Researcher: The target is ribosomal processing cysteine protease Prp from Mycoplasmatota: MTKATFDYQIPESIRFEIVGHAHFAKKGQDIVCSAISTAVFTTLNLLDNILEKEQYQLNSDEQKGIIQYAIKEPHEIVIKIVDNLYRILAMIAEDYPNNLKLTKKIAQN

The starting antibody Fv, with chains H: and L: each numbered sequentially, is: VH: EVQLLESGPGLVKPSQTLSLTCTVSGGSISSTLFSWSWIRQHPGKGLEWIGYISAFGYENYNPSLKSRVAMSVDTSKNQFSLTLSSVTAADTAVYYCARSYHFIGIAGIWGQGTLVTVSS VL: DIQMTQSPSSLSASVGDRVTIACRASQSIFDYLNWYQQKPGKAPKLLIYAADELQSGVPSRFSGSGSGTDFTLTISSVRPEDFATYFCQQGFVTPPTFGQGTKVDIK

Predicted complex (target, then binder):
Amino acid sequence: MTKATFDYQIPESIRFEIVGHAHFAKKGQDIVCSAISTAVFTTLNLLDNILEKEQYQLNSDEQKGIIQYAIKEPHEIVIKIVDNLYRILAMIAEDYPNNLKLTKKIAQN
Amino acid sequence: EVQLLESGPGLVKPSQTLSLTCTVSGGSISSTLFSWSWIRQHPGKGLEWIGYISAFGYENYNPSLKSRVAMSVDTSKNQFSLTLSSVTAADTAVYYCARSYHFIGIAGIWGQGTLVTVSS
Amino acid sequence: DIQMTQSPSSLSASVGDRVTIACRASQSIFDYLNWYQQKPGKAPKLLIYAADELQSGVPSRFSGSGSGTDFTLTISSVRPEDFATYFCQQGFVTPPTFGQGTKVDIK
């Protein structure tokens, strides 16, 4: 079970985290795993082309299957790119609900 | 605590332009995560999204209204505004401003609403 | 545009009853479904976002479920302050669209 959390609770920032994908590189026996990895790394590559280094923090551990990404003061296009990742993961989770749990959190008043 | 308040004329004549302003208090209109929306509720009908504007000036409008609607942001006054041209009786509604996420999916904070009546 | 259809249009319940409101989208919106409560003369208030995520400050007797096209708002034990009209809303494609509302009357 992969868990993806998209966190908009902190003012002026976006965070997302993908965990429980302990073997991102665990032999392509699982097409759902490959689809998640492709969507995530495509998004990370695009964000790397758009964001300045001081705007984001990326933490990853391939062995533990953890990716954590935080963005400071995102411009509108960055917000849309992150939501596009959420949309792709939501499509996967609808077809494969036992493989992916997707969560979105927003700010309080 | 962030609060929104609509202001503007309650009565507008047909063919004129409706103008409304939303004043934001307790938070900044320049916040990067949010977009600033207008939503209306017709008498005896449901809610209709009009559009949003961001602090960056990005605009997105309901296609059904796009030819008649404009929005603007005044960061110095912490306000955003709506104009709707060539109004008819069908534009009579309670108009709400709202703070939504930039992807327009979730309206977390609403103003109290202002009734606008279009009548001769 | 994605059409959102709620059922029932109205219902009556006694205090303590379990209330269920259904919402159906004309095409898949995945989990991009929000629920709002509107009391007479007041603005809508966000209750639930992303189909099942409870907004802060909303009582735990409210819950949401569903994905794709079929969604449910549940009030586990209705209270007098829950008298209101409830709206679902999709946020997946522009323009965001709302259900026609469900009026809940408390006996």

Modeller: All structures and binding outcomes here are computed predictions, with no measurements behind them.

Researcher: What does L:Y49G/L:Q55T do?

Modeller: It comes out behind the start in the prediction. The framework tyrosine L:Y49 lies against target strand residues K105 and I106 and hydrogen-bonds to the I106 backbone. Glycine only grazes I106. L:T55 sits closer against I106 than glutamine does, but apparently cannot make up for the missing ring and bond.

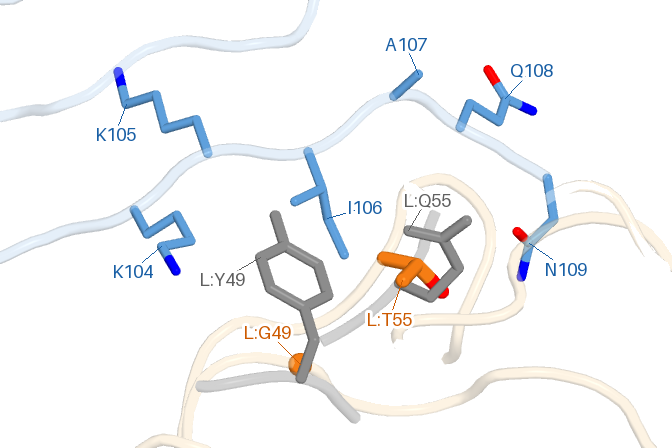
L:Y49G/L:Q55T beside target residues K104 to N109, with old side chains gray, new ones orange and target residues blue. The close-ups each come from a single predicted structure, whose polar contacts are dashed; the text goes by what most predictions agree on, which may be fewer bonds.

Researcher: And L:F30D/L:S56T?

Modeller: Computed binding goes down sharply. Originally, L:F30 covers A90, M91 and E94 on a target helix, and L:S56 hydrogen-bonds to target Q108. The mutant cannot be placed reliably, so its contacts are unknown. Aspartate plausibly suits neither the hydrophobic patch nor the nearby glutamate, but the mutations are not separated.

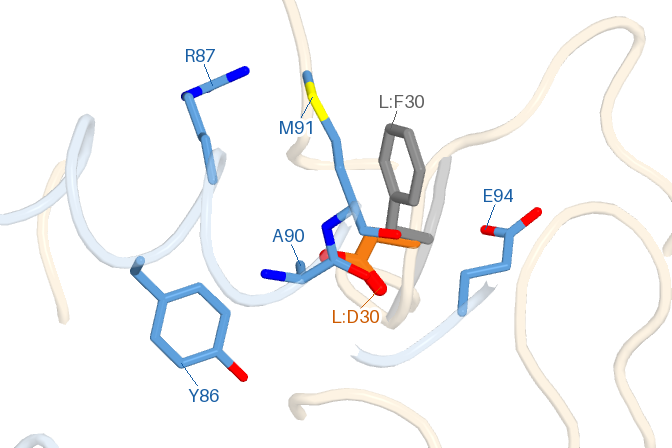
L:F30D laid onto the earlier design's pose, near target A90, M91 and E94.

Researcher: What about L:F92Y alone?

Modeller: The prediction is essentially level. Either ring rests against target R87, and the hydrogen bond to that arginine comes from the binder's backbone, so the added hydroxyl seems to contribute little.

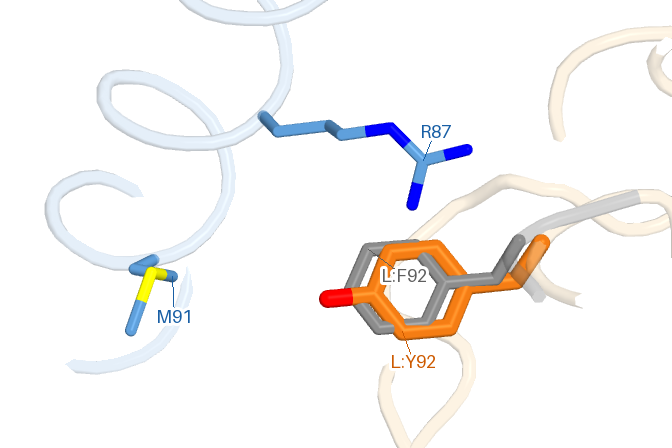
L:F92Y with target R87 and M91.

Researcher: How does L:Y49D fare?

Modeller: It is expected to reduce affinity greatly. Aspartate still touches target I106, but loses the backbone hydrogen bond and the K105 contact, while H:I106 also separates from target I106. An acid might look attractive near lysines, yet this site seems to need tyrosine's reach and broad surface.

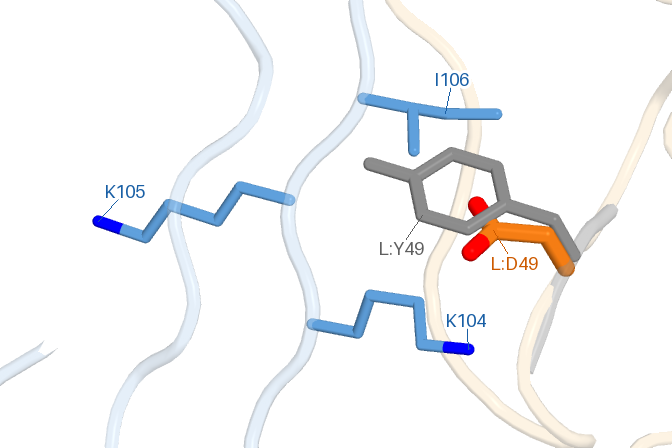
L:Y49D with target K104, K105 and I106.

Researcher: What happens with L:S28D/L:E53G?

Modeller: That mutant comes out far behind in the prediction. L:S28 hydrogen-bonds to target E94, whereas aspartate puts a negative charge beside it, probably causing repulsion. L:G53 gives up glutamate's faint contact with target T103 and K104. Elsewhere, H:T32 loses its bonds to target E12, so several things may contribute.

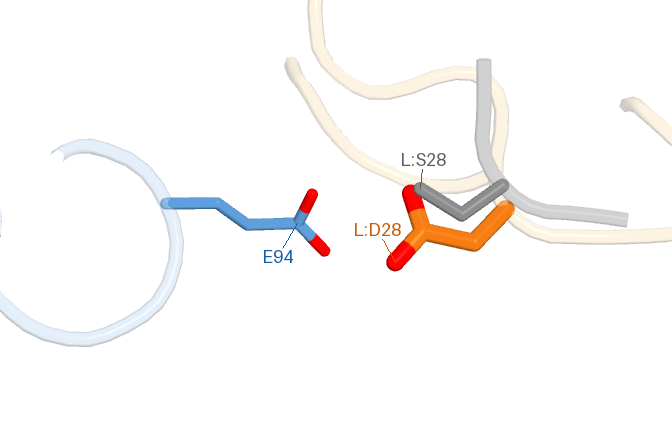
L:S28D with target E94.

Researcher: On the heavy chain, what does H:F56R/H:R99F do?

Modeller: Computed binding drops steeply, so the start remains the best design so far. The H:F56 ring leans on target H75, which arginine hardly reaches. Neither residue at H:99 holds a consistent target contact, but the binder shifts and H:Y101 leaves target Y8. An indirect effect on loop shape is possible.

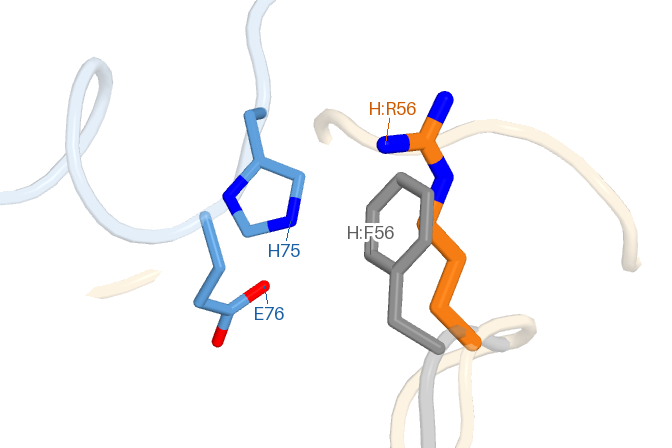
H:F56R with target H75 and E76.

Researcher: And H:G57L/H:F103L?

Modeller: This pair comes out ahead in the prediction, and both mutations carry forward. H:F103 contacts I79 on the target helix; leucine reaches both I79 and K80, and neighbouring H:I104 settles against target Y8 and D83. The smaller hydrophobic side chain may let the loop seat better. H:57 makes no lasting target contact before or after, though an indirect contribution remains possible.

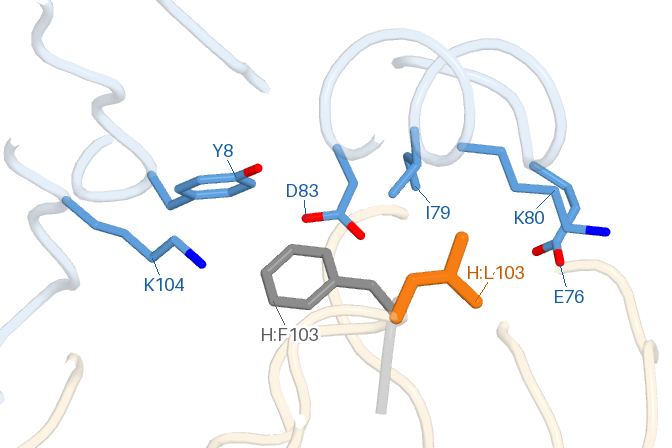
H:F103L with target residues including Y8, I79, K80 and D83.

Researcher: From there, what about H:I104Q/L:S56N?

Modeller: Expected affinity is about unchanged, and neither is kept. H:I104 touches target Y8, D83 and K104; glutamine retains Y8 and hydrogen-bonds to the others. Those bonds may only repay the cost of taking a polar group out of water. L:N56 bonds to target Q108 as serine does, while L:Q55 loses its bond to the target's A107 backbone.

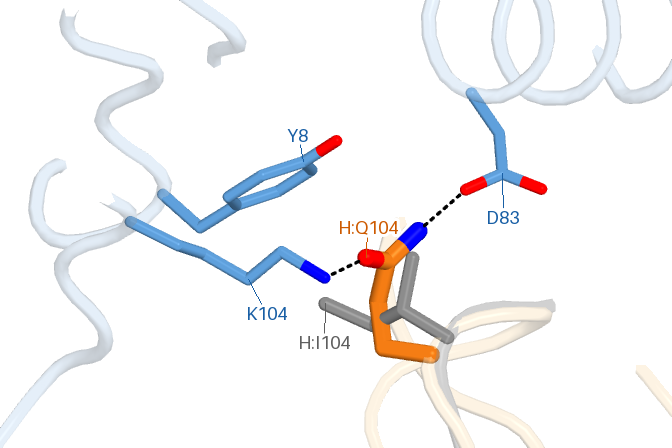
H:I104Q with target Y8, D83 and K104.

Researcher: What does L:F30I give?

Modeller: Computed binding goes up, making this the best design so far. Isoleucine keeps phenylalanine's contacts with target A90 and M91 and trades E94 for R87. Target E94 now hydrogen-bonds to L:S67 instead of L:S28, and L:Y32 closes against target D83. A compact, branched hydrophobe appears to fit this helix better than the ring.

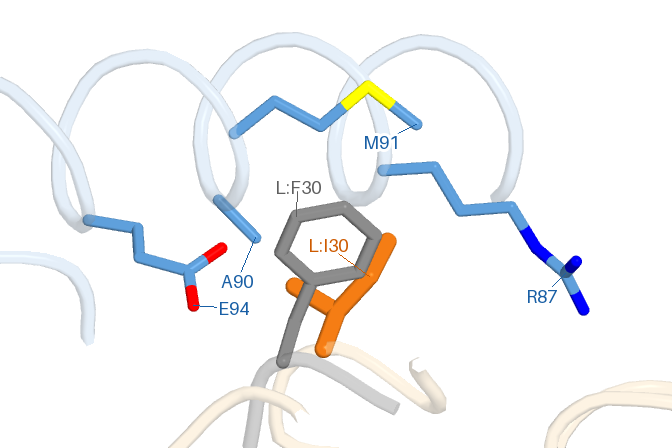
L:F30I with target R87, A90, M91 and E94.

Researcher: How about H:F56L/L:Y49D?

Modeller: A large reduction in affinity is expected. H:F56 lies against target H75 and E76, but leucine merely brushes H75. L:Y49 here spans target K104 to I106 and bonds to their strand's backbone; aspartate retains only contact with I106. That echoes L:Y49D alone, leaving the leucine's share uncertain.

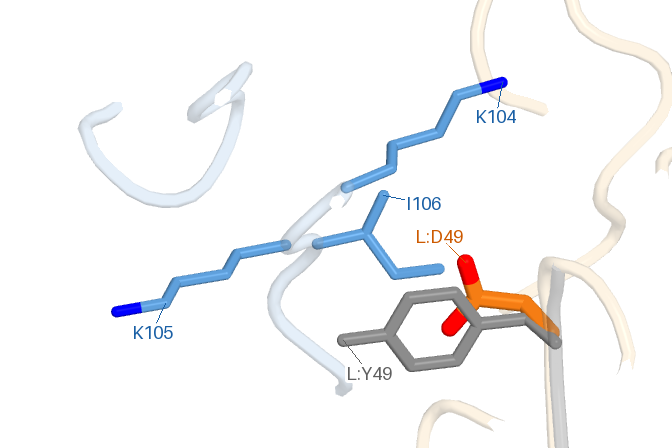
L:Y49D beside target K104, K105 and I106.

Researcher: What comes of H:G108R/L:Q55K?

Modeller: It falls far behind in the prediction. Beforehand, H:G108 skims target N109, while L:Q55 touches target I106 and bonds to the A107 backbone. No dependable arrangement emerges for the mutant, so contacts cannot explain the result. Long, positively charged side chains may be hard to accommodate here.

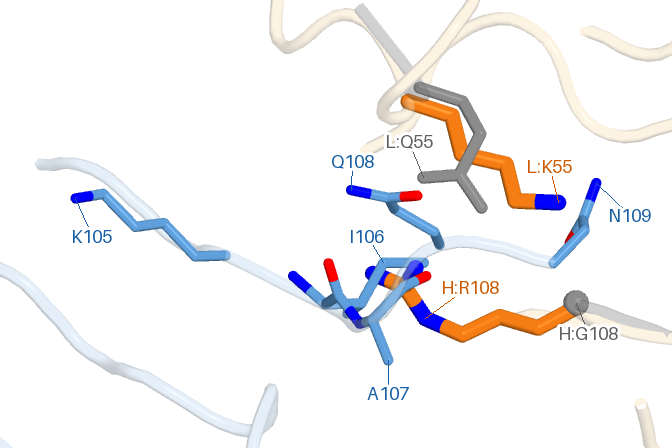
H:G108R/L:Q55K laid onto the earlier design's pose, with target K105 to N109.

Researcher: And H:Y58T/L:Q55L?

Modeller: These are expected to enhance affinity, and both join the best design so far. H:T58 keeps tyrosine's contact with target E76 and adds a hydrogen bond to it. L:L55 gives up the bond to target A107 but offers I106 a nonpolar partner. Meanwhile H:F56 reaches target I79, L:E53 bonds to the target's K104 backbone, and the L:S56 backbone bonds to target Q108. Either mutation, or both, could be responsible.

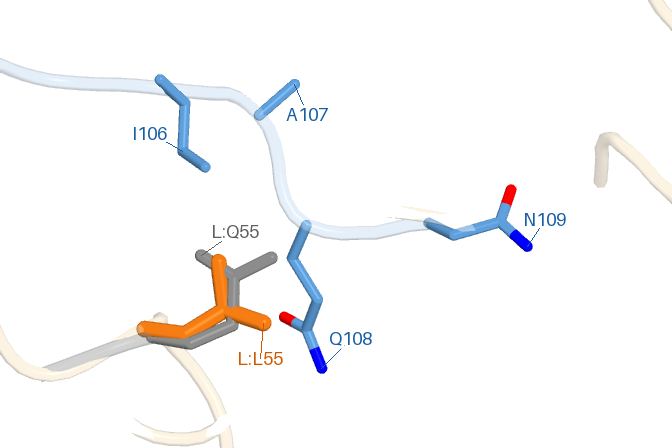
L:Q55L with target I106 to N109.

Researcher: What is the effect of H:S31G?

Modeller: Computed binding holds about steady, and serine stays. Glycine loses the hydrogen bond to target E12 and scarcely meets that residue. The bond therefore seems dispensable, perhaps because water can replace it.

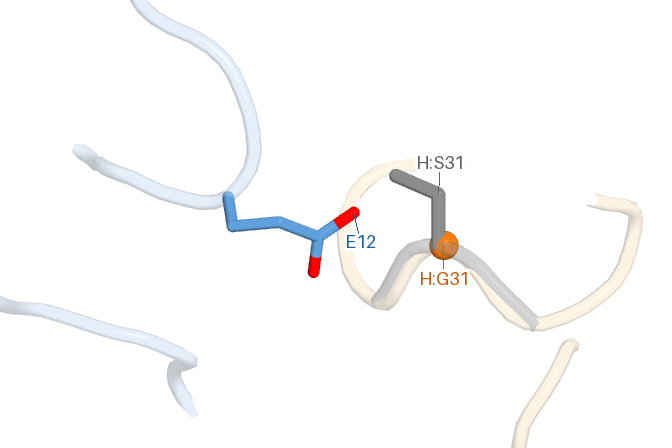
H:S31G with target E12.

Researcher: How does L:Y49E/L:G91L compare?

Modeller: The prediction puts it far behind. Glutamate, though longer than aspartate, likewise keeps only target I106 and loses tyrosine's bonds to the strand backbone. L:L91 loses glycine's marginal contact with target R87, and L:Y32 no longer rests against target D83. This fits a need for tyrosine at L:49, although the added bulk at L:91 may also matter.

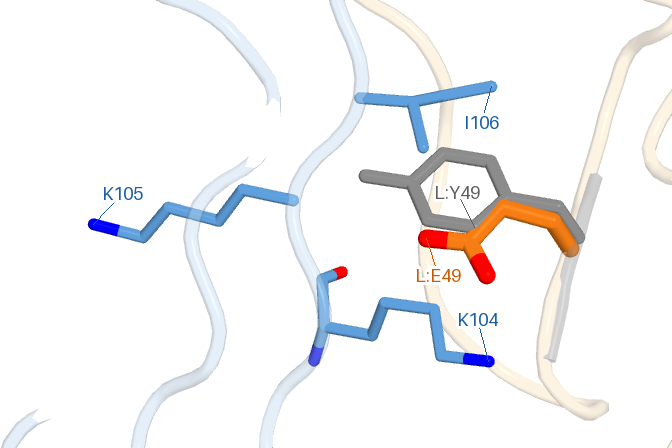
L:Y49E with target K104, K105 and I106.

Researcher: What about H:S31T/L:S56T?

Modeller: It comes out roughly even in the prediction and is not kept. H:T31 exchanges serine's bond to target E12 for contact with P11. L:T56 stays against target Q108 without serine's hydrogen bonds. New contacts from H:L33 and H:F34 to target P11 may offset the losses.

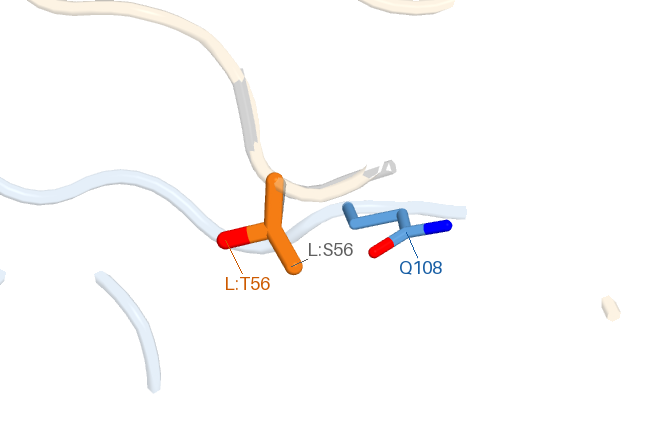
L:S56T with target Q108.

Researcher: And H:I109M/L:Y32F?

Modeller: Computed binding goes down. L:F32 keeps the ring against target Y86 and R87 but, lacking the hydroxyl, loses its hydrogen bond and contact with D83. H:M109 touches target N109 as isoleucine does, although H:E1 and H:V2 let go of it. The missing hydroxyl is a plausible cause, but it is not isolated.

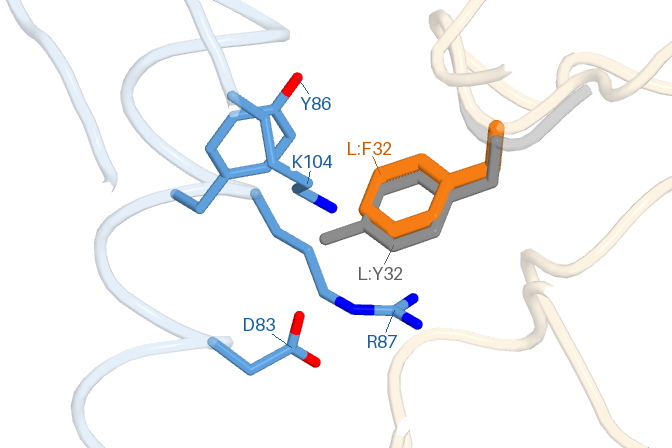
L:Y32F with target D83, Y86, R87 and K104.

Researcher: Which design is best overall?

Modeller: The one carrying H:G57L/H:Y58T/H:F103L/L:F30I/L:Q55L, which comes out far ahead of the start in the prediction, with a confidently modelled interface.

Its sequence is: VH: EVQLLESGPGLVKPSQTLSLTCTVSGGSISSTLFSWSWIRQHPGKGLEWIGYISAFLTENYNPSLKSRVAMSVDTSKNQFSLTLSSVTAADTAVYYCARSYHLIGIAGIWGQGTLVTVSS VL: DIQMTQSPSSLSASVGDRVTIACRASQSIIDYLNWYQQKPGKAPKLLIYAADELLSGVPSRFSGSGSGTDFTLTISSVRPEDFATYFCQQGFVTPPTFGQGTKVDIK

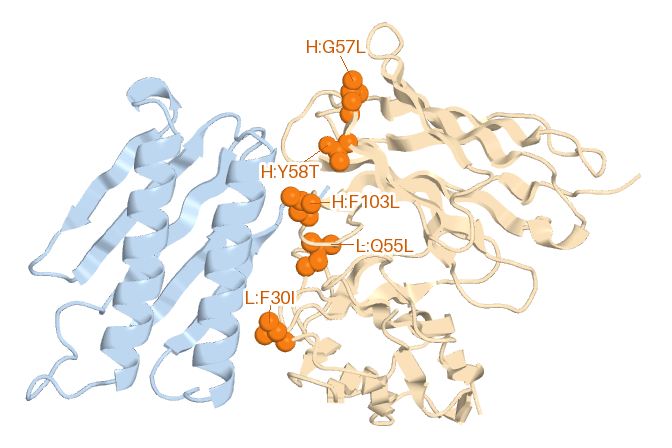
The whole final complex, with the target pale blue, the binder pale orange and side chains that differ from the start as orange spheres.

Researcher: What does this target want from a binder?

Modeller: Along the target's K104 to N109 stretch, the predictions favor tyrosine at L:49, combining a broad ring with hydrogen bonds to the strand backbone. H:Y101, H:I106 and L:L55 complete a hydrophobic setting for target I106.

Along the target's E76 to E94 helix, they favor compact hydrophobes: isoleucine at L:30 and, with less certainty because it arrives in a pair, leucine at H:103. The preferred design also keeps a ring at H:56 and meets the helix's acids with hydroxyls, pairing H:T58 with E76, L:Y32 with D83 and L:S67 with E94. Not every hydrogen bond counts, however: removing one at H:31 changes little, as does the mutant adding them at H:104.

The predictions argue most clearly against replacing L:Y49 with an acid. On the weaker evidence of paired mutations, they also discourage glycine there, acids at L:28 or L:30 near target E94, positive charges at H:56, H:108 or L:55, and removing the L:Y32 hydroxyl.